Case study: a three-dimensional view of a minibinder on a MutT-like protein

Target, a MutT-like protein from Intrasporangiaceae (possibly one domain of it): MSPARARTSAGILPIHVGADGVVRVLIGHMGGPLWARKDERAWSIIKGEFDPETESPRQAAEREWAEETGLPVPQGDWFEMGTVKQSGGKVVHAFAVLVTEPFDVPAGAGNTVTTQWPPRSGTSITFPEIDRTQWCTLQEAGPRVVAAQEAFLERLELPQ

Starting binder, a 63-residue minibinder: DFFEELFENYSEEEKVRILREYFREELGFTDEELEDFEVFIKELAKLGYEEFLEAFEKLIDFR

The two are predicted to dock like this:
């Protein structure tokens, strides 16, 4: 029997440690009519859904990074951050990459969504899935990311 | 499964209440923010299940 397929996604979390010793992470802000004006709980690691029968979580994280940022996979030391469960039963895999220098993500590089809204209106809206990115300290990122993803930030602060 | 049960078994008014609670508890919306999205949530509650899943994935729970 094939079990019901759980929704899974994977993403890369770039990390930089400044000369001041402060850890910063690069996260993306969710776009669209629900999220665009919200700051708290409106940010996510840069991630996307994948089919675990065709890709590993690592492969998916790398593919989604390129799709959303237009940049090559960050170079640096890699750490598996494990998983978290988000609402709706979604499992998120994260891979941290410690980079030597922060970098900017070009505007407009990522995926867009087009859908009819309001329903049955004949009107379509189009918006970026990730409408901006920012290097945030862990203190800044905590209230901003999807609540379940705070666990990834906490794991960065623990000895491994 | 949660949403399928919701859309199969509850009235539109009940769906609005339950979706509002989902936004607050699972998505981290404040009561003030939820006031701004009352119409949005009501539109979601009017959908059939399959239409809701598409809207949810594209507008709310995307990658």
């Amino acid at each position: 029997m094939s079990p019901a397929r759980a929704r899974t996604s994977a993403g890369i979390l770039p990390i930089h440690v400044g000369a001041d010793g402060v850890v910063r992470v690069l996260i993306g802000h969710m776009g669209g009519p629900l999220w665009a004006r919200k700051d708290e709980r409106a940010w996510s690691i840069i991630k996307g859904e994948f089919d675990p029968e065709t890709e590993s979580p690592r492969q998916a994280a790398e593919r989604e990074w390129a799709e959303e940022t237009g940049l090559p996979v960050p170079q640096g030391d890699w750490f598996e951050m494990g998983t978290v469960k988000q609402s709706g039963g979604k499992v998120v895999h994260a891979f941290a990459v410690l980079v030597t220098e922060p970098f900017d993500v070009p505007a407009g590089a990522g995926n867009t969504v087009t859908t009819q809204w309001p329903p049955r209106s004949g009107t379509s809206i189009t918006f970026p899935e990730i409408d901006r990115t920012q290097w945030c300290t862990l203190q800044e990122a905590g209230p901003r990311v999807v609540a379940a993803q705070e666990a990834f930030l906490e794991r960065l602060e623990l000895p491994q | 499964d949660f949403f399928e049960e919701l859309f199969e078994n509850y009235s539109e008014e009940e769906k609005v209440r339950i979706l509002r609670e989902y936004f607050r508890e699972e998505l981290g919306f404040t009561d003030e923010e939820l006031e701004d999205f009352e119409v949005f949530i009501k539109e979601l509650a009017k959908l059939g299940y399959e239409e809701f899943l598409e809207a949810f994935e594209k507008l709310i729970d995307f990658r």

The site on the target was mostly a nonpolar surface with a charged rim. L34, W35 and P33 lay on one loop, W117 and P119 on another, with M30 and F127 nearby. Around them stood the basic residues R5, R7, R37, K38, K90 and R120, and the acidic E49 and E129.

The starting binder met this surface with three helices and the loops beside them. From helix 2, F23 reached the target's L34 and L27 its W35, while F29, in the next loop, touched L34, W35 and K38. Helix 3 supplied E33, paired with K38, and F37, F40, E43 and L44, which lay along L34, W117 and P119. L47 followed in a loop, against P119. Helix 4 brought E51 to R120, K58 to V113 and T115, and L59 and I60 to the nonpolar center. At the chain's end, D61 formed salt bridges with R7 and K90, and F62 sat among M30, W35, F127 and E129. All structures and outcomes here are computed from modelled interfaces; none was measured, and whether any of these designs binds is unknown.

The first variant carried F23->Y, in helix 2. Predicted binding was far weaker than the starting design's, so the starting design remained the running best. F23 had rested against the target's L34; Y23 had no lasting contact with the target, and the neighboring L27 lost W35. The hydroxyl of tyrosine probably made the side chain less suited to a nonpolar neighbor such as L34.

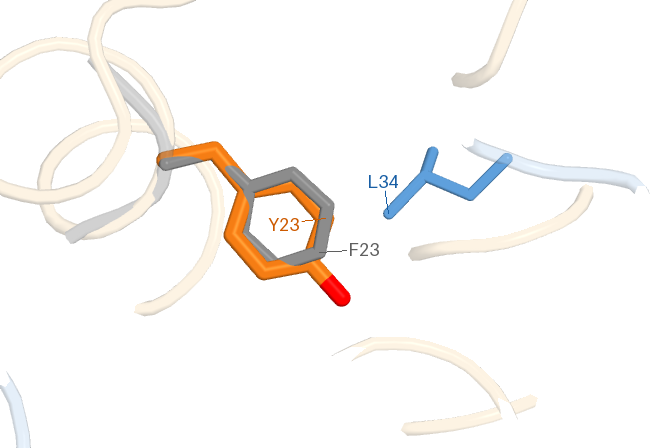
Binder mutation F23->Y near target residue L34, with the old side chain in gray, the new one in orange and the target in blue. Only one of the repeated predictions is pictured each time, with dashes for its possible hydrogen bonds; the text goes by what most predictions agree on, which may be fewer bonds.

Next came D61->E, in the loop at the end of the binder. It brought no real change in predicted binding and was not kept. Like D61, E61 formed salt bridges with the target's R7 and K90, though it also came near the acidic E49. Beside it, F62 exchanged F127 and E129 for V146, and the binder's R63 paired with E129. Since both side chains carry a negative charge, the similar result is reasonable.

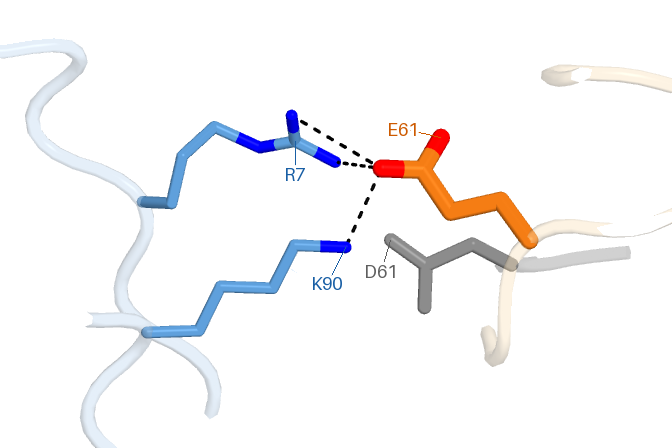
Binder mutation D61->E beside target residues R7 and K90.

One residue further on, F62->N was tried. The predicted outcome was about level with the running best, which stayed in place. F62 had touched M30, W35, F127 and E129; N62 kept only M30 and made a hydrogen bond to W35. R63 also gained hydrogen bonds, from its side chain to the backbone of R41 and from its own backbone to Q86. These new polar contacts may have offset the lost nonpolar ones.

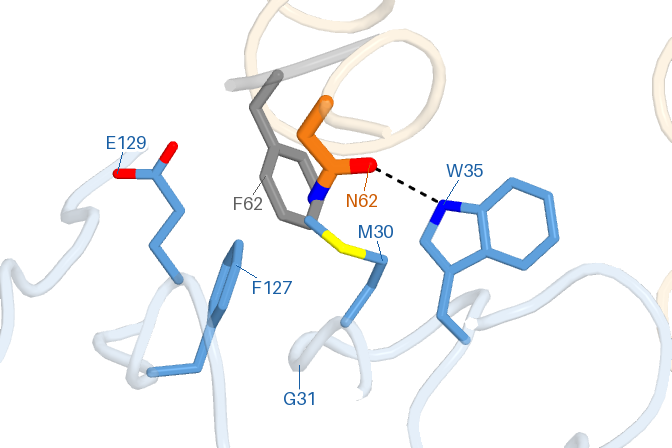
Binder mutation F62->N among target residues M30, G31, W35, F127 and E129.

In helix 3, F40->I was expected to be a far weaker binder, and it was set aside. I40 still touched the same two target residues as F40, L34 and W117, while L27 lost its contact with W35. The list of contacts at position 40 therefore does not explain the drop. One inference is that the aromatic ring of phenylalanine suited W117 better than isoleucine's smaller, branched side chain.

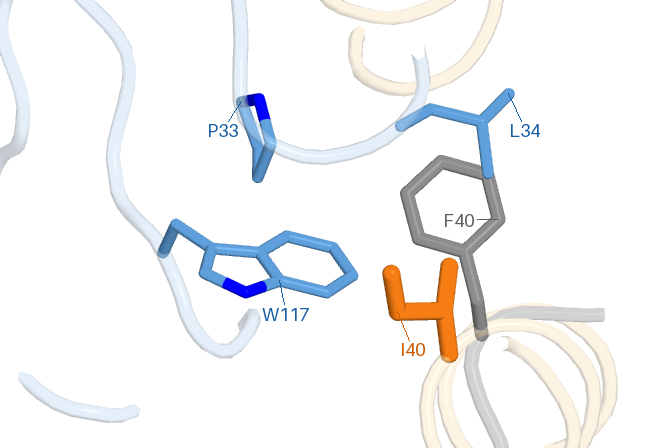
Binder mutation F40->I facing target residues P33, L34 and W117.

E43->F, one turn along the same helix, gave a large predicted loss, and the running best was unchanged. E43 had lain against W117 and P119. The model did not place F43 reliably enough for its contacts to be described, so they cannot say why an aromatic residue did poorly beside a tryptophan and a proline.

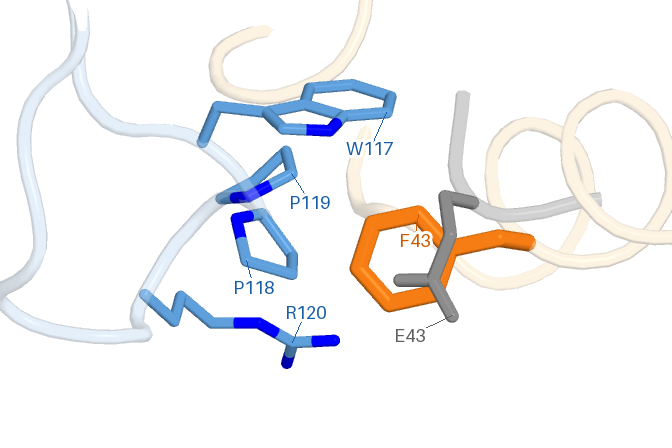
Binder mutation E43->F near target residues W117, P118, P119 and R120.

K58->M, in helix 4, was a predicted loss, though a smaller one than the last, and was not carried forward. Both K58 and M58 lay against the target's V113 and T115, so the contacts do not account for the difference. The clearest chemical change was the loss of lysine's positive charge, but no partner for that charge was seen.

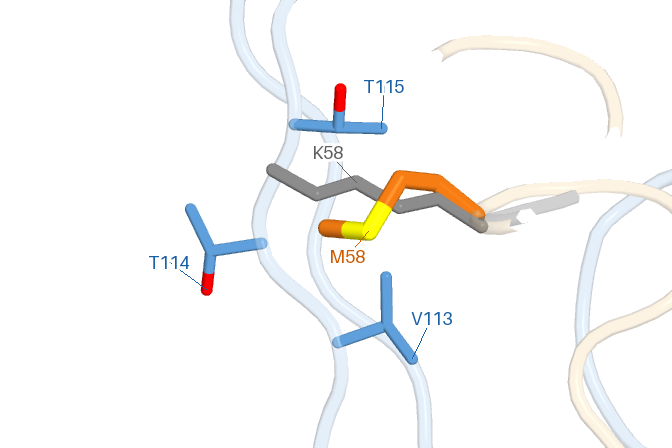
Binder mutation K58->M over target residues V113, T114 and T115.

Position 23 was then revisited with F23->E. Predicted binding was much weaker, and the running best stood. E23 made no lasting contact with the target, where F23 had touched L34. Nearby, L27 lost W35 and F29 lost L34. A charged side chain is a poor match for leucine, which probably contributed.

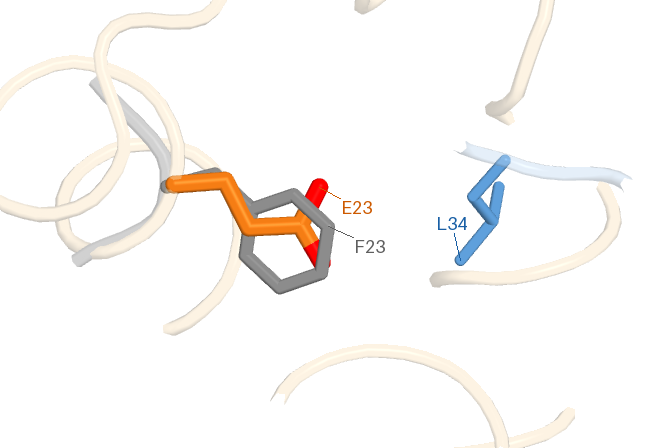
Binder mutation F23->E near target residue L34.

The following variant combined F29->L in a loop with E33->K and E43->D in helix 3. Together they were expected to make a far weaker binder, and none was kept. F29 had touched L34, W35 and K38, E33 had formed a salt bridge with K38, and E43 had lain against W117 and P119. None of the three new side chains was placed reliably. Replacing E33 with lysine put a positive charge where the target already had K38, a likely handicap, but the loss cannot be assigned to any one mutation.

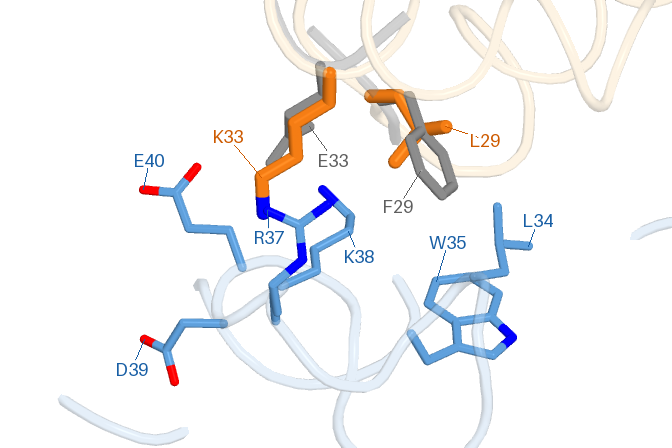
Binder mutations F29->L and E33->K, with the variant laid onto the earlier design's pose, near target residues L34, W35, R37, K38, D39 and E40.

F29->I tested that loop position alone. It was a large predicted loss, and the running best did not change. I29 kept W35 and K38 but no longer touched L34. Isoleucine is nonpolar, like phenylalanine, but has no aromatic ring, and that ring may be what mattered beside W35.

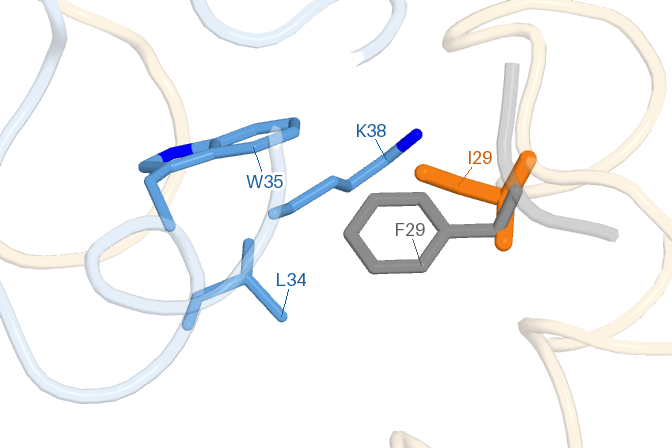
Binder mutation F29->I against target residues L34, W35 and K38.

D61->Q removed the charge at the end of the binder. Predicted binding was essentially unchanged, and the mutation was not adopted. In place of D61's salt bridges with R7 and K90, Q61 had only slight contact with R7, E49 and K90. Meanwhile the backbone of F62 formed a hydrogen bond to K90, and R63 formed a salt bridge with E129. Those new polar contacts may have made up for the lost pairing.

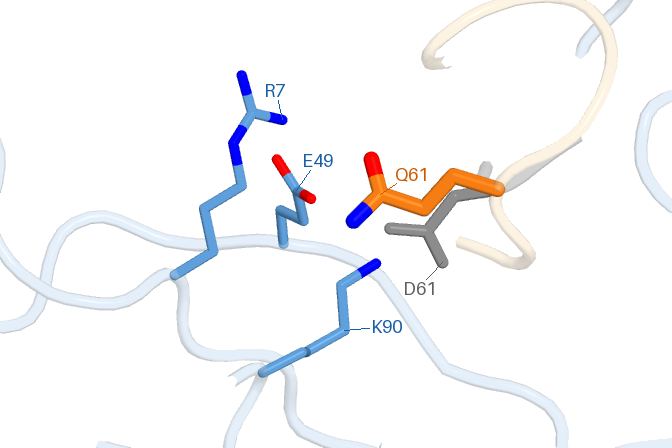
Binder mutation D61->Q beside target residues R7, E49 and K90.

L47->R, in the loop between helices 3 and 4, was predicted to bind far more weakly, so it was dropped. L47 had sat against P119; R47 had no lasting target contact. F23 and F29 both lost L34, and L44 lost W117. Arginine's charge is a poor match for proline, and the basic R120 is next to it in the chain, so leucine was probably the better fit.

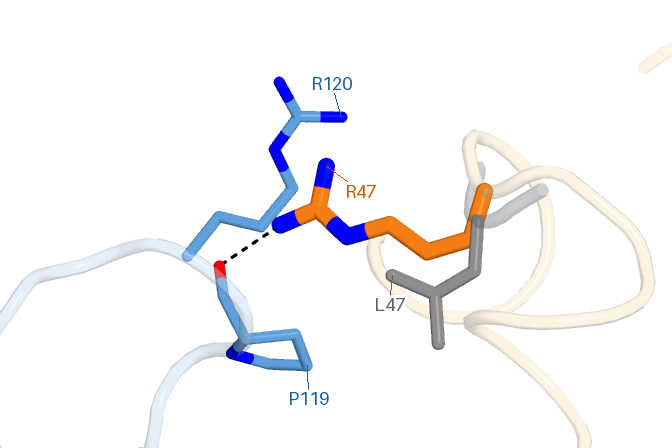
Binder mutation L47->R near target residues P119 and R120.

A third substitution at position 23, F23->V, also gave a far weaker predicted binder and left the running best as it was. V23 is nonpolar, yet it had no lasting contact with L34, probably because it is smaller than phenylalanine. As with E23, L27 lost W35 and F29 lost L34.

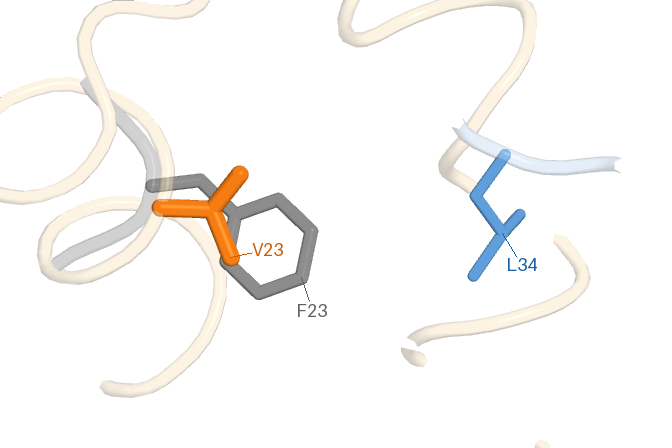
Binder mutation F23->V near target residue L34.

Another combined variant carried E26->V in helix 2 with L59->Y and I60->V in helix 4. It showed a large predicted loss, and all three mutations were left behind. V26 had only slight contact with S87, which E26 had covered. Y59 gave up P33 and F127, but gained Q116 and P119 and made hydrogen bonds to T115 and to the backbone of Q116. V60 kept both of I60's contacts, with L34 and W35. New hydrogen bonds did not rescue the variant, and the contacts do not show which mutation cost most.

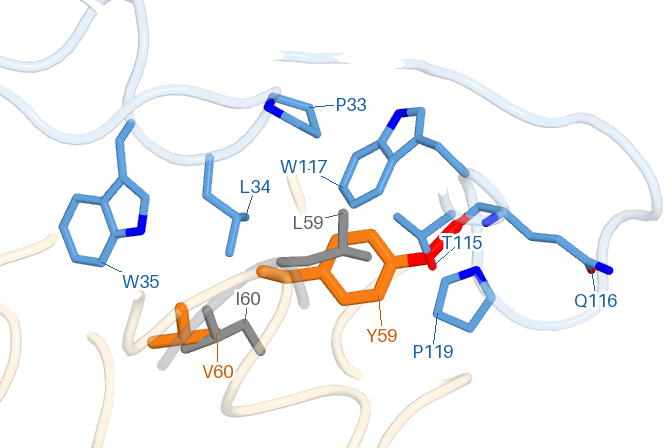
Binder mutations L59->Y and I60->V among target residues P33, L34, W35, T115, Q116, W117 and P119.

In helix 3, D36->E produced a predicted gain and became the running best. D36 had no lasting contact with the target, whereas E36 formed a salt bridge with R37. Both residues are acidic, so the longer side chain of glutamate probably made the difference by reaching the arginine.

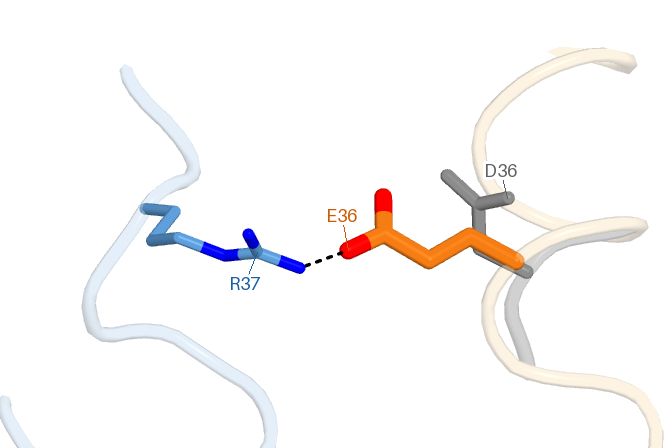
Binder mutation D36->E beside target residue R37.

To that design were added E5->D in helix 1, L47->M in the loop before helix 4, and E57->D in helix 4. Predicted binding was stronger again, and all three were carried forward. Residue 5 touched nothing on the target before or after, and M47 kept L47's place against P119. E57 had only grazed R7, while D57 formed salt bridges with R5 and R7. The whole binder also shifted: F37 gained P33 and W117, and F40 gained P119, while F23 and F29 lost L34 and E43 lost W117. The new salt bridges are a plausible help, but the gain belongs to the three mutations together.

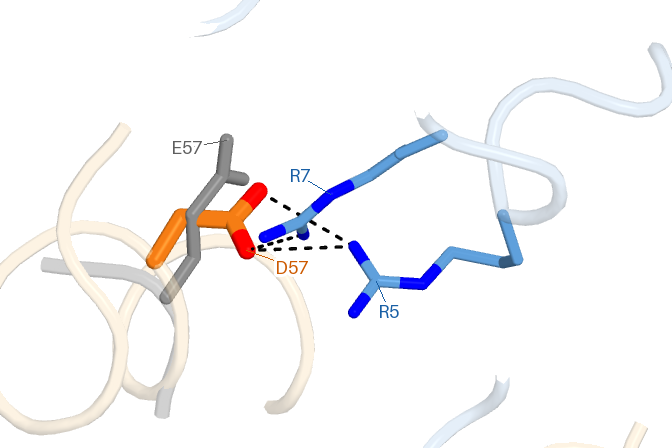
Binder mutation E57->D beside target residues R5 and R7.

R63->I changed the binder's last residue. The variant was expected to be a stronger binder, and it became the running best. R63 had lain against E49, with backbone hydrogen bonds to S9, K47 and E49. I63 instead touched M30, S44 and E129, with backbone hydrogen bonds to K47 and K90. Some contacts elsewhere were lost, including that of L59 with F127. A nonpolar side chain probably suited M30 better than a charged one.

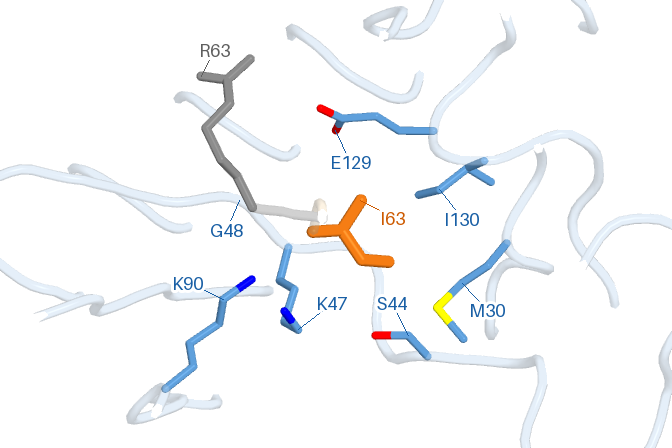
Binder mutation R63->I among target residues M30, S44, K47, G48, K90, E129 and I130.

E51->K, in helix 4, left predicted binding about where it was, and E51 was retained. E51 had formed a salt bridge with R120; K51, with the same charge as that arginine, had no lasting target contact. E43 regained P119, which may have compensated.

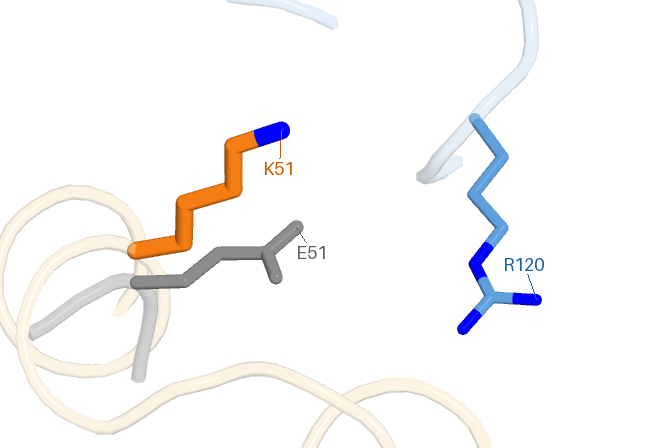
Binder mutation E51->K near target residue R120.

The next variant joined F29->Y in a loop, F37->L in helix 3 and D57->E in helix 4. Its predicted binding was far weaker, and the running best was kept. Y29 made a hydrogen bond to the backbone of L34 and stayed against K38, but lost W35. L37 kept L34 and lost P33 and W117. E57 still touched R7, without D57's salt bridges to R5 and R7. Lost nonpolar contact and lost charge pairing could both have contributed, and the variant does not separate them.

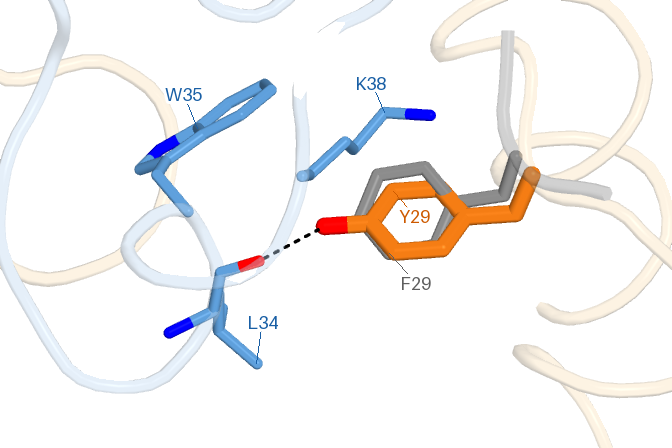
Binder mutation F29->Y near target residues L34, W35 and K38.

K46->E, near the end of helix 3, made no clear difference to predicted binding and was not adopted. K46 had scarcely met R120, and E46 formed a salt bridge with it. E51 already paired with that arginine, so a second acidic partner may have added little.

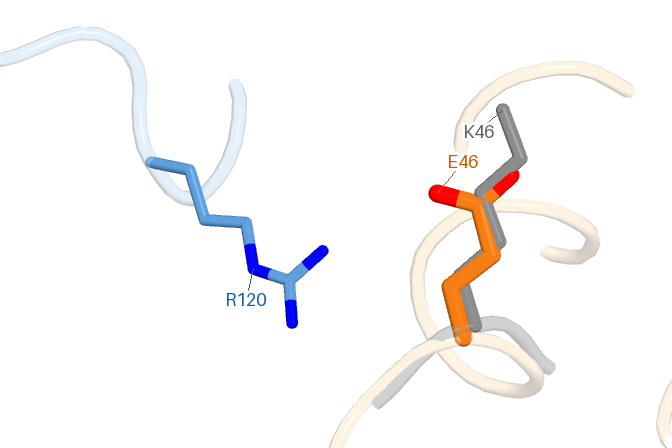
Binder mutation K46->E near target residue R120.

The overall best was therefore the design that carried E5->D, D36->E, L47->M, E57->D and R63->I, and its predicted binding was far stronger than the starting design's.

Final binder: DFFEDLFENYSEEEKVRILREYFREELGFTDEELEEFEVFIKELAKMGYEEFLEAFDKLIDFI

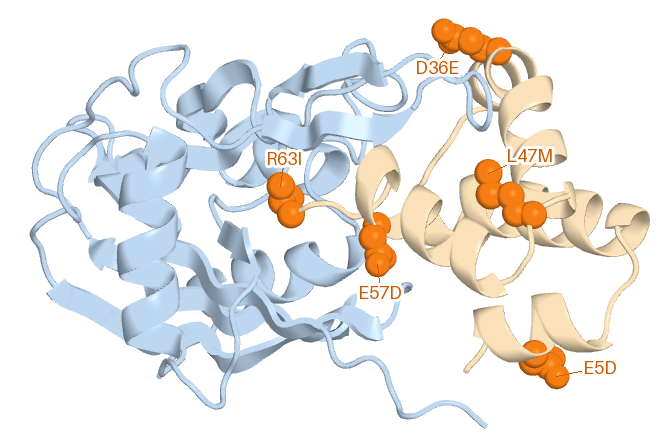
The whole final complex, with the target in pale blue, the binder in pale orange and the side chains that differ from the start as orange spheres.

The predictions favor a binder that covers the target's L34, W35, W117 and P119 with nonpolar side chains and meets its basic rim with acidic ones. In the final design, F29, F37, F40, L59 and I60 carried the center. Phenylalanine was clearly favored at 29 and 40, where isoleucine did far worse; the evidence at 37, 59 and 60 comes only from combined variants. Position 47, against P119, calls for a nonpolar residue: leucine and methionine both served, and arginine did not. Position 23 favored phenylalanine over tyrosine, glutamate and valine, although F23 no longer touched L34 in the final design, so its role is not fully explained.

At the rim, glutamate at 36 is favored for R37, and aspartate at 57 is a reasonable choice for R5 and R7, though it was never tested alone. E33 is worth keeping opposite K38, with the same reservation. Charge pairing was not always rewarded: position 61 tolerated glutamine, and changes around R120 at 46 and 51 mattered little. Lysine was preferred to methionine at 58, for reasons the contacts leave open. At the end of the chain, isoleucine at 63 is favored beside M30, while position 62 accepted asparagine in the starting design. The main things to avoid are charge in the nonpolar center, loss of the aromatic rings at 29 and 40, and phenylalanine at 43.